A binder at this site on the death-on-curing protein from Pseudomonadota faced a mixed chemical problem. A helix presented charged and aromatic side chains close together, and the loops beside it added acidic groups and exposed backbone. Covering the nonpolar surface meant also finding partners for polar groups that would lose their water.

Target sequence: MGEVTEPVWIEAELALAIHDRQLAEHGGPIGVRDAAALESALGRPRNQWAYGESDLCALAAAYAYGVARNHPFTDGNKRTAWVLARLFLALNNVQVGFAPEDAIQMVLALASGSLGEGEVARWFKARLS

Starting antibody Fv: VH: EVQLVESGGGLVQPGGSLRLSCAASGFKLRWYLLSWVRQAPGKGLEWVSVIEVGGGTEYADSVKGRFTISRHNSKNTLYLQMNSLRAEDTAVYYCARARQRAMVWGQGTTVTVSS VL: DIVMTQSPSFLSASVGDRVTITCRASQGISKYLAWYQQKPGKAPKLLIYAASKLQSGVPSRFSGSGSGTEFTLTISSLQPEDFATYYCQQLKSGPPVTFGQGTKLEIK

A model of the two together, with the target as the first chain:
Amino acid sequence: MGEVTEPVWIEAELALAIHDRQLAEHGGPIGVRDAAALESALGRPRNQWAYGESDLCALAAAYAYGVARNHPFTDGNKRTAWVLARLFLALNNVQVGFAPEDAIQMVLALASGSLGEGEVARWFKARLS
Amino acid sequence: EVQLVESGGGLVQPGGSLRLSCAASGFKLRWYLLSWVRQAPGKGLEWVSVIEVGGGTEYADSVKGRFTISRHNSKNTLYLQMNSLRAEDTAVYYCARARQRAMVWGQGTTVTVSS
Amino acid sequence: DIVMTQSPSFLSASVGDRVTITCRASQGISKYLAWYQQKPGKAPKLLIYAASKLQSGVPSRFSGSGSGTEFTLTISSLQPEDFATYYCQQLKSGPPVTFGQGTKLEIK
Repeated sequence: MGEVTEPVWIEAELALAIHDRQLAEHGGPIGVRDAAALESALGRPRNQWAYGESDLCALAAAYAYGVARNHPFTDGNKRTAWVLARLFLALNNVQVGFAPEDAIQMVLALASGSLGEGEVARWFKARLS
Repeated sequence: EVQLVESGGGLVQPGGSLRLSCAASGFKLRWYLLSWVRQAPGKGLEWVSVIEVGGGTEYADSVKGRFTISRHNSKNTLYLQMNSLRAEDTAVYYCARARQRAMVWGQGTTVTVSS
Repeated sequence: DIVMTQSPSFLSASVGDRVTITCRASQGISKYLAWYQQKPGKAPKLLIYAASKLQSGVPSRFSGSGSGTEFTLTISSLQPEDFATYYCQQLKSGPPVTFGQGTKLEIK
């Protein structure tokens, strides 16, 4: 078997830039509410990978879960969670297809706690192109 | 080149304290899962503690409450604060970085707890 | 905690022999197992990761196999520099990641 390639990770600077764009497009108060919560959210997929997780959809779900549930930003956490997960997949050459309404419902369910991280991973996996 | 270099070991009496350091180079320590592992003379490898990305920590039962793992991101250094030391804590202490399904190790620093 | 059990604990062999060391996990660990070689006074050296993948720079006489709960390290033709203690480590579930008790391989 070949060596598992380390994913391209989302760095804090990129996450902040994505969040800034979400606020510019959709409004809301600016800023990081909790820098430690952001670092924890961005670390979640890295920790999972370190413990042996290699499924890129699972790692993308970890990004979405971390931001949507940790609320590192003053506002825009739900949309930023979604965009970071998609960006992670794109950076690692994974294409997904979806209806926008399905994506919105998934993000809302994740943020409310009615959809678990594993279910988000399966949601992405079912939509691989 | 990834390197981990431990320091701070020495001879200490039971009940004493030491702080071990692990200087990392070739990577940013804040973005990796880091562990301490020890080996008593003539014995096998024993996991001691881990610090995860984002600051979560765990400890072996034998050291819980006495040892504290921490790191200083700008110094790129991992620490192990060891308090209330006992003779059974005598060991070589290794710093290790997780790499997918394996670890990268330092060379170790020796702690001897004896009267 | 996942308990890792190595066998044998001690092995005496001659240069040129084929040697096999076994590691058993108390729970399924898929392929999340590493093998290390350690010589006296030195840090452990990674040999095999992901149960069967050879670390860069490790001689091809070393090989690993297994999945689930039973794993083996094989040295196909023992060399003088291979006399050492060998450890397995599971990395499926942490913390804690756990080690086998070790196998000391000595010259006959």

All structures and outcomes here came from computation, and none was measured experimentally. Numbering runs sequentially along each chain. Antibody residues carry the label VH or VL, and unlabelled residues belong to the target. Each round was compared with the baseline, the best design up to that point.

Round 1 tested VH R30L in CDR-H1, where the arginine formed a salt bridge with the target's E39. Predicted binding was weaker. Leucine still lay against E39, but a hydrocarbon cannot pair with a carboxylate, which may explain the cost in this setting.

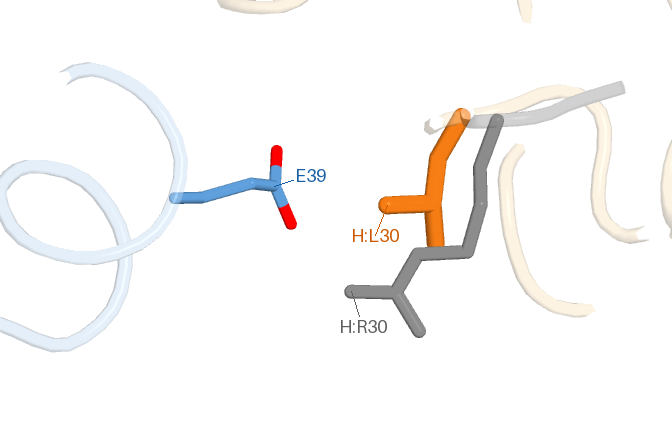
VH R30L is shown beside E39, with the old side chain in gray, the new one in orange and target residues in blue. Dashes in these pictures mark polar contacts in a single prediction; a bond that most other predictions lack is treated as absent in the text.

Round 2 combined VH L33Y with VL G94F in CDR-L3. The leucine had rested on A50 and Y51, while the glycine only grazed Y51. The design scored far below the baseline. No reliable binding arrangement emerged; two added rings may have crowded this patch, but neither could be blamed individually.

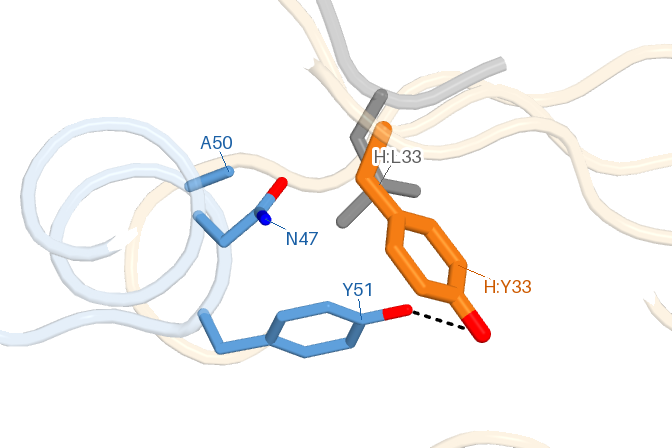
VH L33Y is shown with the target's N47, A50 and Y51.

Round 3 made the single replacement VH A98V in CDR-H3, at an alanine that just reached A50. This was expected to help, and it became the baseline. Valine sat against A50, VH R97 gained a salt bridge with E6, and VH R99 gained contact with W49 and a hydrogen bond to the V4 backbone. The extra methyl groups probably filled a small gap and settled the loop.

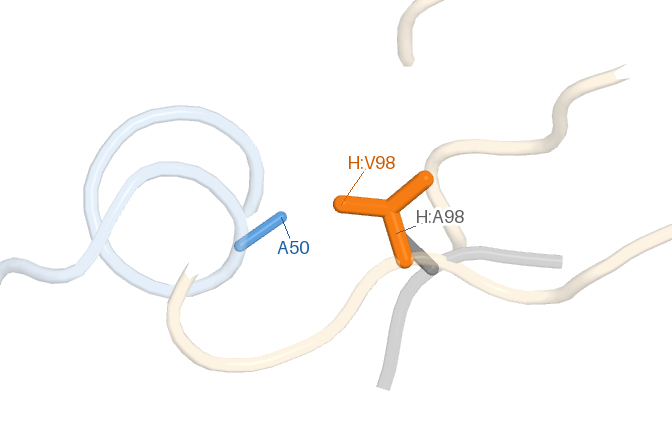
VH A98V is shown with the target's A50.

Round 4 tried VL G94T at the glycine skimming Y51. The score was essentially unchanged, so the baseline stood. Threonine found no lasting contact, suggesting that this position contributed little.

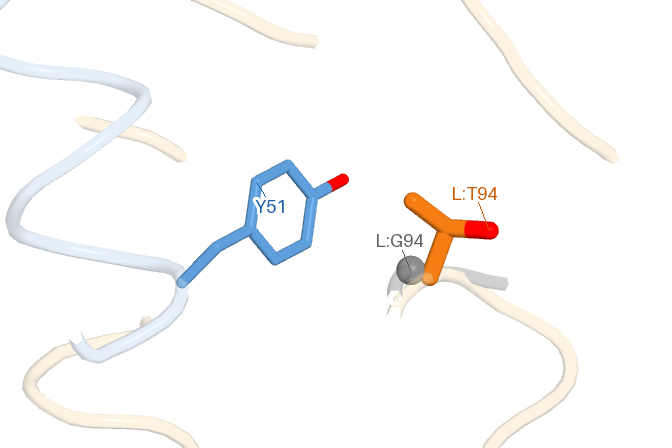
VL G94T is shown with the target's Y51.

Round 5 paired VH R101Y with VL S52T. The arginine had hydrogen-bonded to the backbone of A50 and Y51 and lain against Y51 and G52; the serine brushed M1. Predicted binding stayed about level, and neither was kept. Tyrosine shifted its contact and hydrogen bonding to G52, while threonine had no stable partner. New VL contacts with G2 and G52 may have offset losses that included the VH R97 salt bridge.

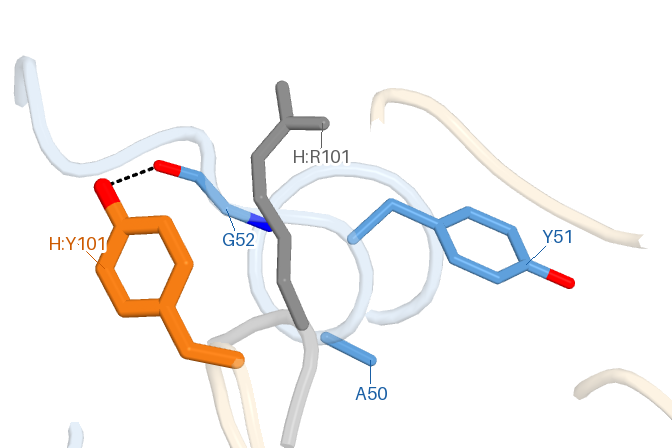
VH R101Y is shown with the target's A50, Y51 and G52.

Round 6 brought together VH W31G, VH L33V and VL G94T. The tryptophan had covered E39, L42 and R46, with a backbone hydrogen bond to R46. The leucine touched A50 and Y51, and the glycine lightly met Y51. The result was expected to be a stronger binder, and all three were carried forward.

VH G31 kept the backbone bond, VH V33 met N47 and A50, and VL T94 remained disengaged. The VH R97 salt bridge and a VL P95 contact with Y51 disappeared. Since VL G94T alone had been neutral, the smaller VH side chains plausibly allowed a better fit, though their effects were not separated.

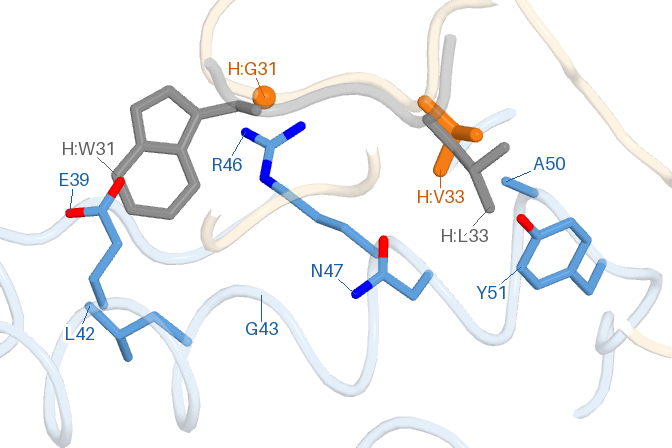
VH W31G and VH L33V are shown with the target's E39, L42, G43, R46, N47, A50 and Y51.

Round 7 tested VH R30F and VL L91G, replacing the partner of E39 and a leucine resting on Y51. The design scored about the same as the baseline and was set aside. Phenylalanine only brushed E11 and glycine lost Y51, which VL T94 now touched. That may have compensated, and the E39 salt bridge appeared dispensable in this combination.

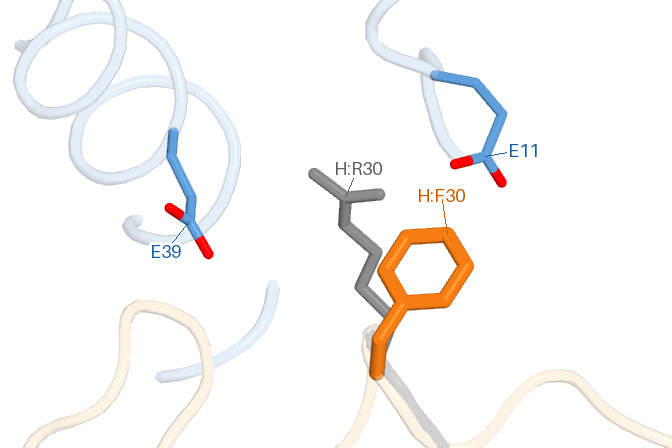
VH R30F is shown with the target's E11 and E39.

Round 8 combined VH G54L, at a CDR-H2 glycine just within reach of E39, with VH R99Q, at the arginine touching W49 and bonding to the V4 backbone. Predicted binding hardly moved, leaving the baseline in place. Leucine reached S40 and G43, and glutamine kept W49 but lost V4. The VH R97 salt bridge returned while VH V98 left A50, so gains and losses may have cancelled.

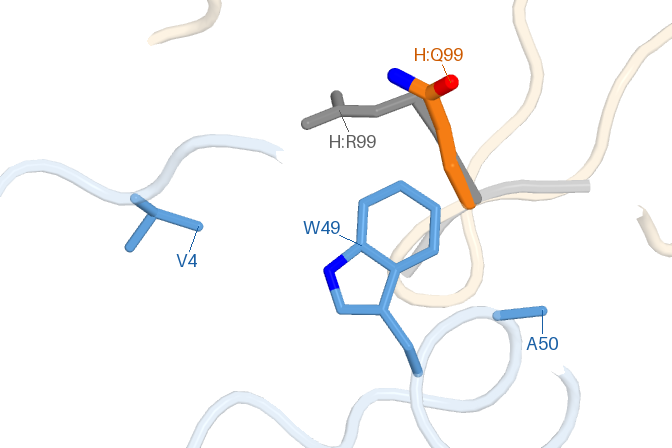
VH R99Q is shown with the target's V4, W49 and A50.

Round 9 introduced VH Y32L, VH V33Y and VL S56K. The tyrosine had touched and hydrogen-bonded to E6, the valine met N47 and A50, and the serine grazed E3. The set was expected to hurt badly. The complex could not be modelled with confidence. As this had also happened in round 2, tyrosine at VH 33 looked too large, although losing the hydroxyl that served E6 could have contributed.

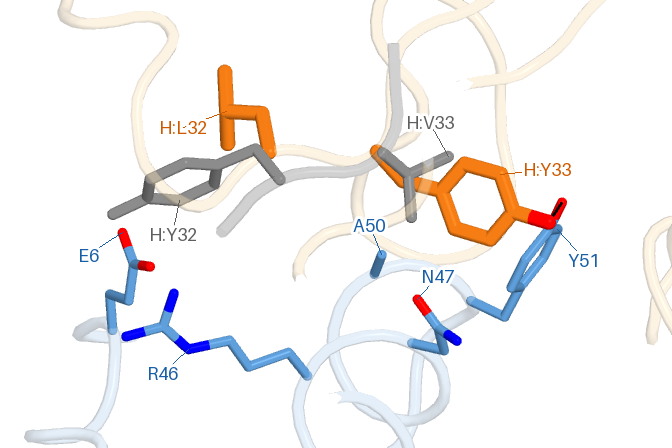
VH V33Y and VH Y32L are shown with the target's E6, R46, N47, A50 and Y51.

Round 10 paired VL Q55F, at a CDR-L2 glutamine without a regular target partner, with VL L91M, at the leucine against Y51. The pair scored above the baseline and replaced it. Phenylalanine lightly touched E3, methionine retained Y51, and VL S56 gained a backbone hydrogen bond to E3. Flexible methionine may have fitted the ring better, or phenylalanine may have positioned its loop.

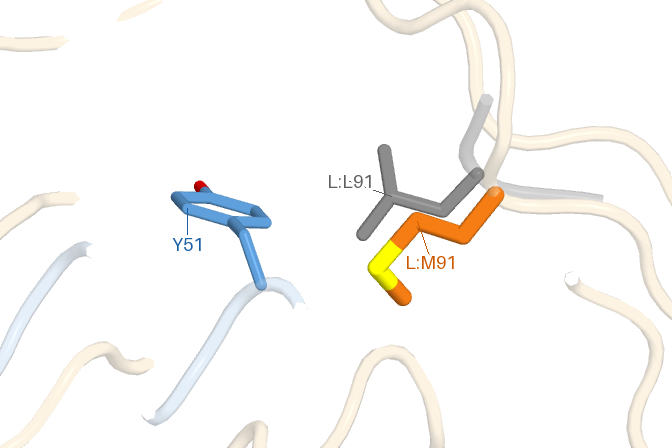
VL L91M is shown with the target's Y51.

Round 11 tested VH V33P and VL T94P. The valine by then touched N47, A50 and Y51, while the threonine skimmed Y51. Predicted binding was much weaker. Both prolines met Y51 and VH P33 kept A50, but its N47 contact vanished, as did a hydrogen bond from VH Q100 to the E53 backbone. Proline restricts the backbone and lacks an amide hydrogen, so either replacement could have distorted its surroundings.

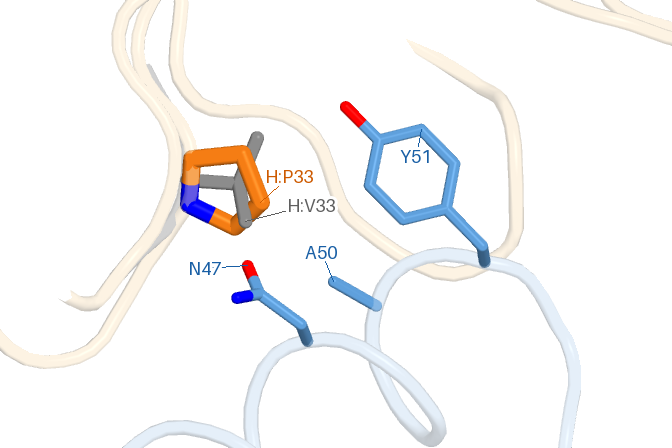
VH V33P is shown with the target's N47, A50 and Y51.

Round 12 combined VH G31Y, VH R99I and VL F55Q. The glycine had bonded to R46 through its backbone, and the phenylalanine brushed E3. The arginine now formed a salt bridge with E3 besides engaging V4 and W49. This design was expected to be a far weaker binder.

Tyrosine kept the backbone bond and lay against E11 and R46, isoleucine retained only W49, and glutamine made no steady contact. VL K53 lost V4, and VL S56 lost E3. A loosened hold on the N-terminal loop was a plausible cause, as was renewed bulk at VH 31.

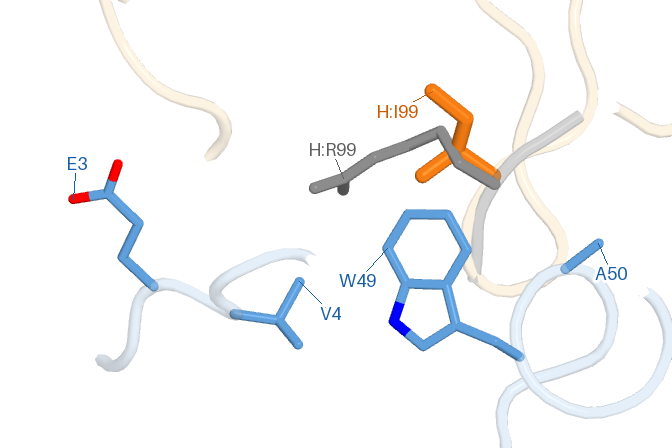
VH R99I is shown with the target's E3, V4, W49 and A50.

Round 13 tried VH V53S, at a valine that touched G43, R46 and N47 and bonded to N47 through its backbone. It scored level with the baseline and was not adopted. Serine kept G43 and the backbone bond, while VH R30 gained a salt bridge with E13. The backbone interaction may have mattered more than the side chain.

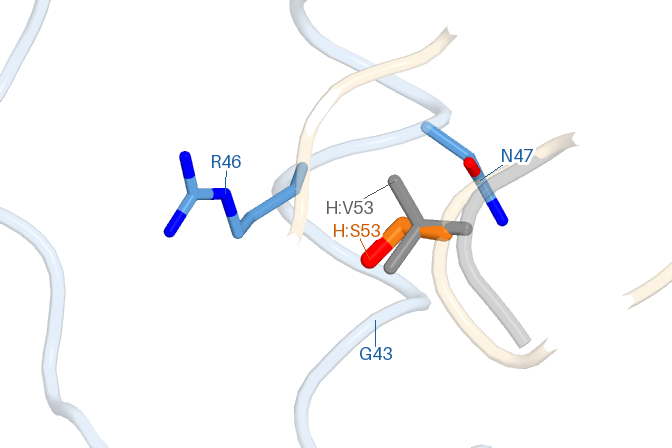
VH V53S is shown with the target's G43, R46 and N47.

Round 14 made VH R30S, VH G31D and VH V33P, at the residues engaging E39, R46 and the N47, A50 and Y51 patch, respectively. The score fell far below the baseline. Serine lost E39, and aspartate formed a salt bridge with R46 but approached the like-charged E11. Proline again gave up N47, and VH Q100 again lost E53. The repetition cast suspicion on VH P33 without isolating it.

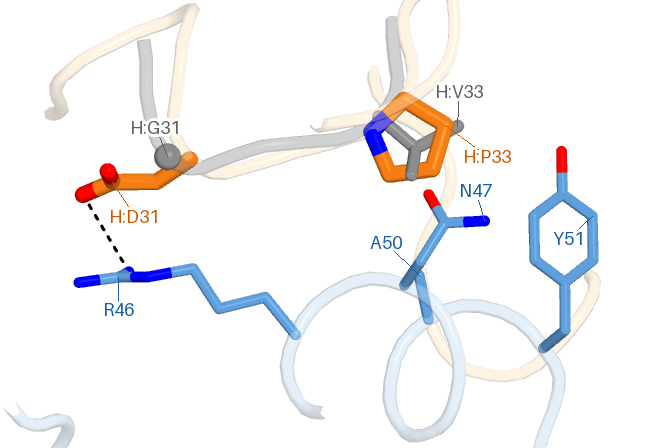
VH V33P and VH G31D are shown with the target's R46, N47, A50 and Y51.

Round 15 tested VH Q100I. The glutamine had touched V4, W49 and G52, hydrogen-bonded to the backbone of W49 and E53, and made a backbone-to-backbone bond with A50. The replacement was expected to hurt. Isoleucine kept V4, W49 and the A50 bond but lost the rest, probably because it had no side-chain amide to offer the target's backbone.

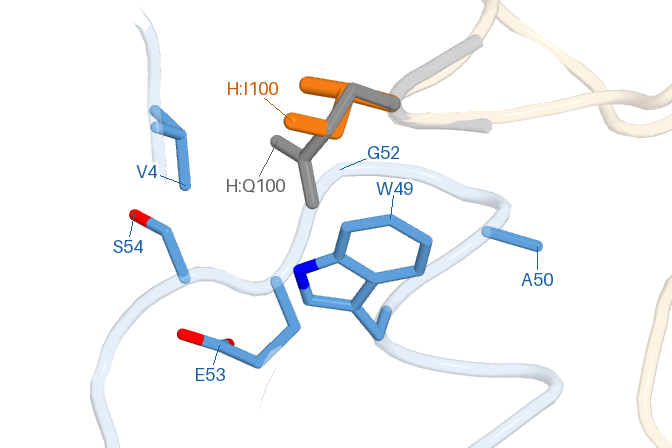
VH Q100I is shown with the target's V4, W49, A50, G52, E53 and S54.

Round 16 tried VL Y49T, at a framework tyrosine that lay against E3 and V4 and bonded to the V4 backbone. Predicted binding was about the same, and the baseline stayed. Threonine no longer engaged the target, and the contacts did not explain why this cost so little.

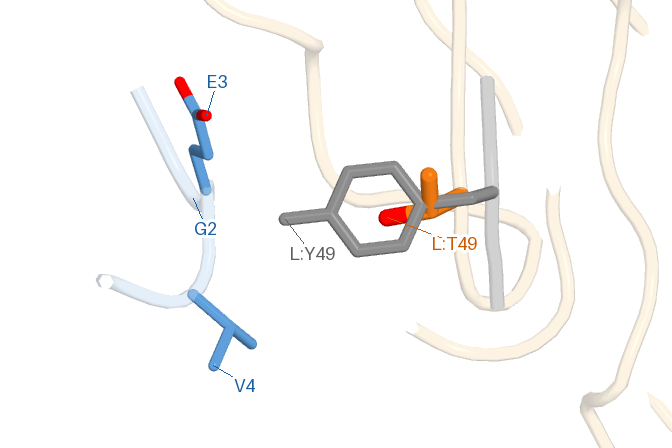
VL Y49T is shown with the target's G2, E3 and V4.

Round 17 paired VL L54F with VL T94S, at residues in slight contact with E3 and Y51, respectively. Little changed in the score, and neither was kept. Phenylalanine made a backbone-to-backbone bond with M1 and serine rested on Y51, but these peripheral contacts apparently added little.

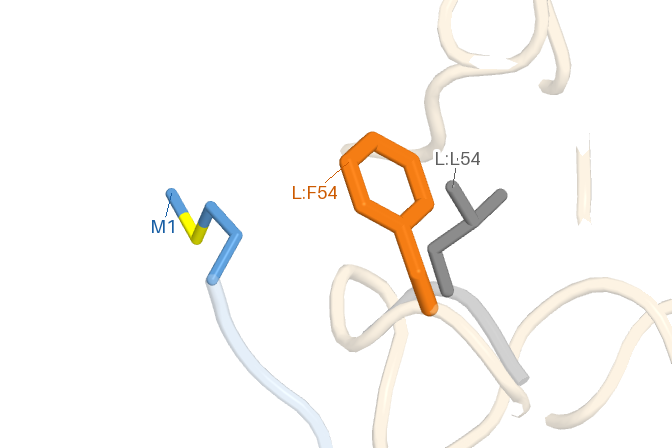
VL L54F is shown with the target's M1.

The best design was therefore that of round 10, carrying VH W31G, VH L33V, VH A98V, VL Q55F, VL L91M and VL G94T. It scored far above the starting antibody, with a confidently modelled interface.

Final sequences: VH: EVQLVESGGGLVQPGGSLRLSCAASGFKLRGYVLSWVRQAPGKGLEWVSVIEVGGGTEYADSVKGRFTISRHNSKNTLYLQMNSLRAEDTAVYYCARVRQRAMVWGQGTTVTVSS VL: DIVMTQSPSFLSASVGDRVTITCRASQGISKYLAWYQQKPGKAPKLLIYAASKLFSGVPSRFSGSGSGTEFTLTISSLQPEDFATYYCQQMKSTPPVTFGQGTKLEIK

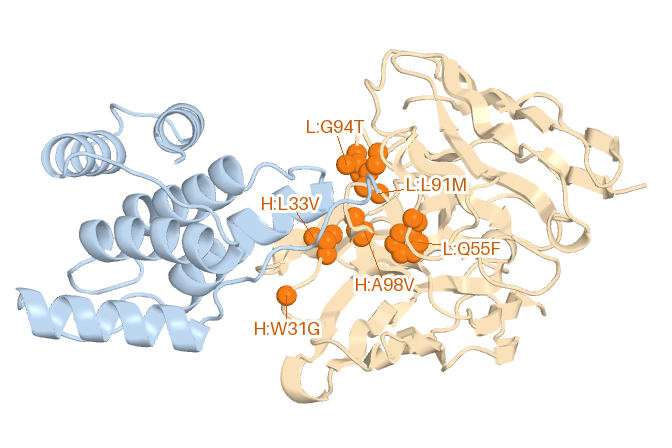
The whole final complex is shown with the target in pale blue, the binder in pale orange and side chains that differ from the start as orange spheres.

Overall, the predictions favored compact side chains against the helix from R46 to Y51. Valine at VH 98 had direct support, while glycine at VH 31, valine at VH 33, methionine at VL 91 and phenylalanine at VL 55 were supported only in combinations. The backbones of VH 31, VH 53 and VH 101 supplied hydrogen bonds along this stretch.

Around that patch, the predictions favored polar partners, most clearly glutamine at VH 100 for the target's exposed backbone. The best design also kept VH Y32 beside E6 and arginines at VH 30 and VH 99 facing E39 and E3, although each arginine could be replaced in some combinations. VH 53, VL 49 and VL 94 tolerated small polar residues. The choices to avoid were leucine at VH 30, isoleucine at VH 100, and tyrosine or proline at VH 33, which appeared only in designs with much weaker predicted binding.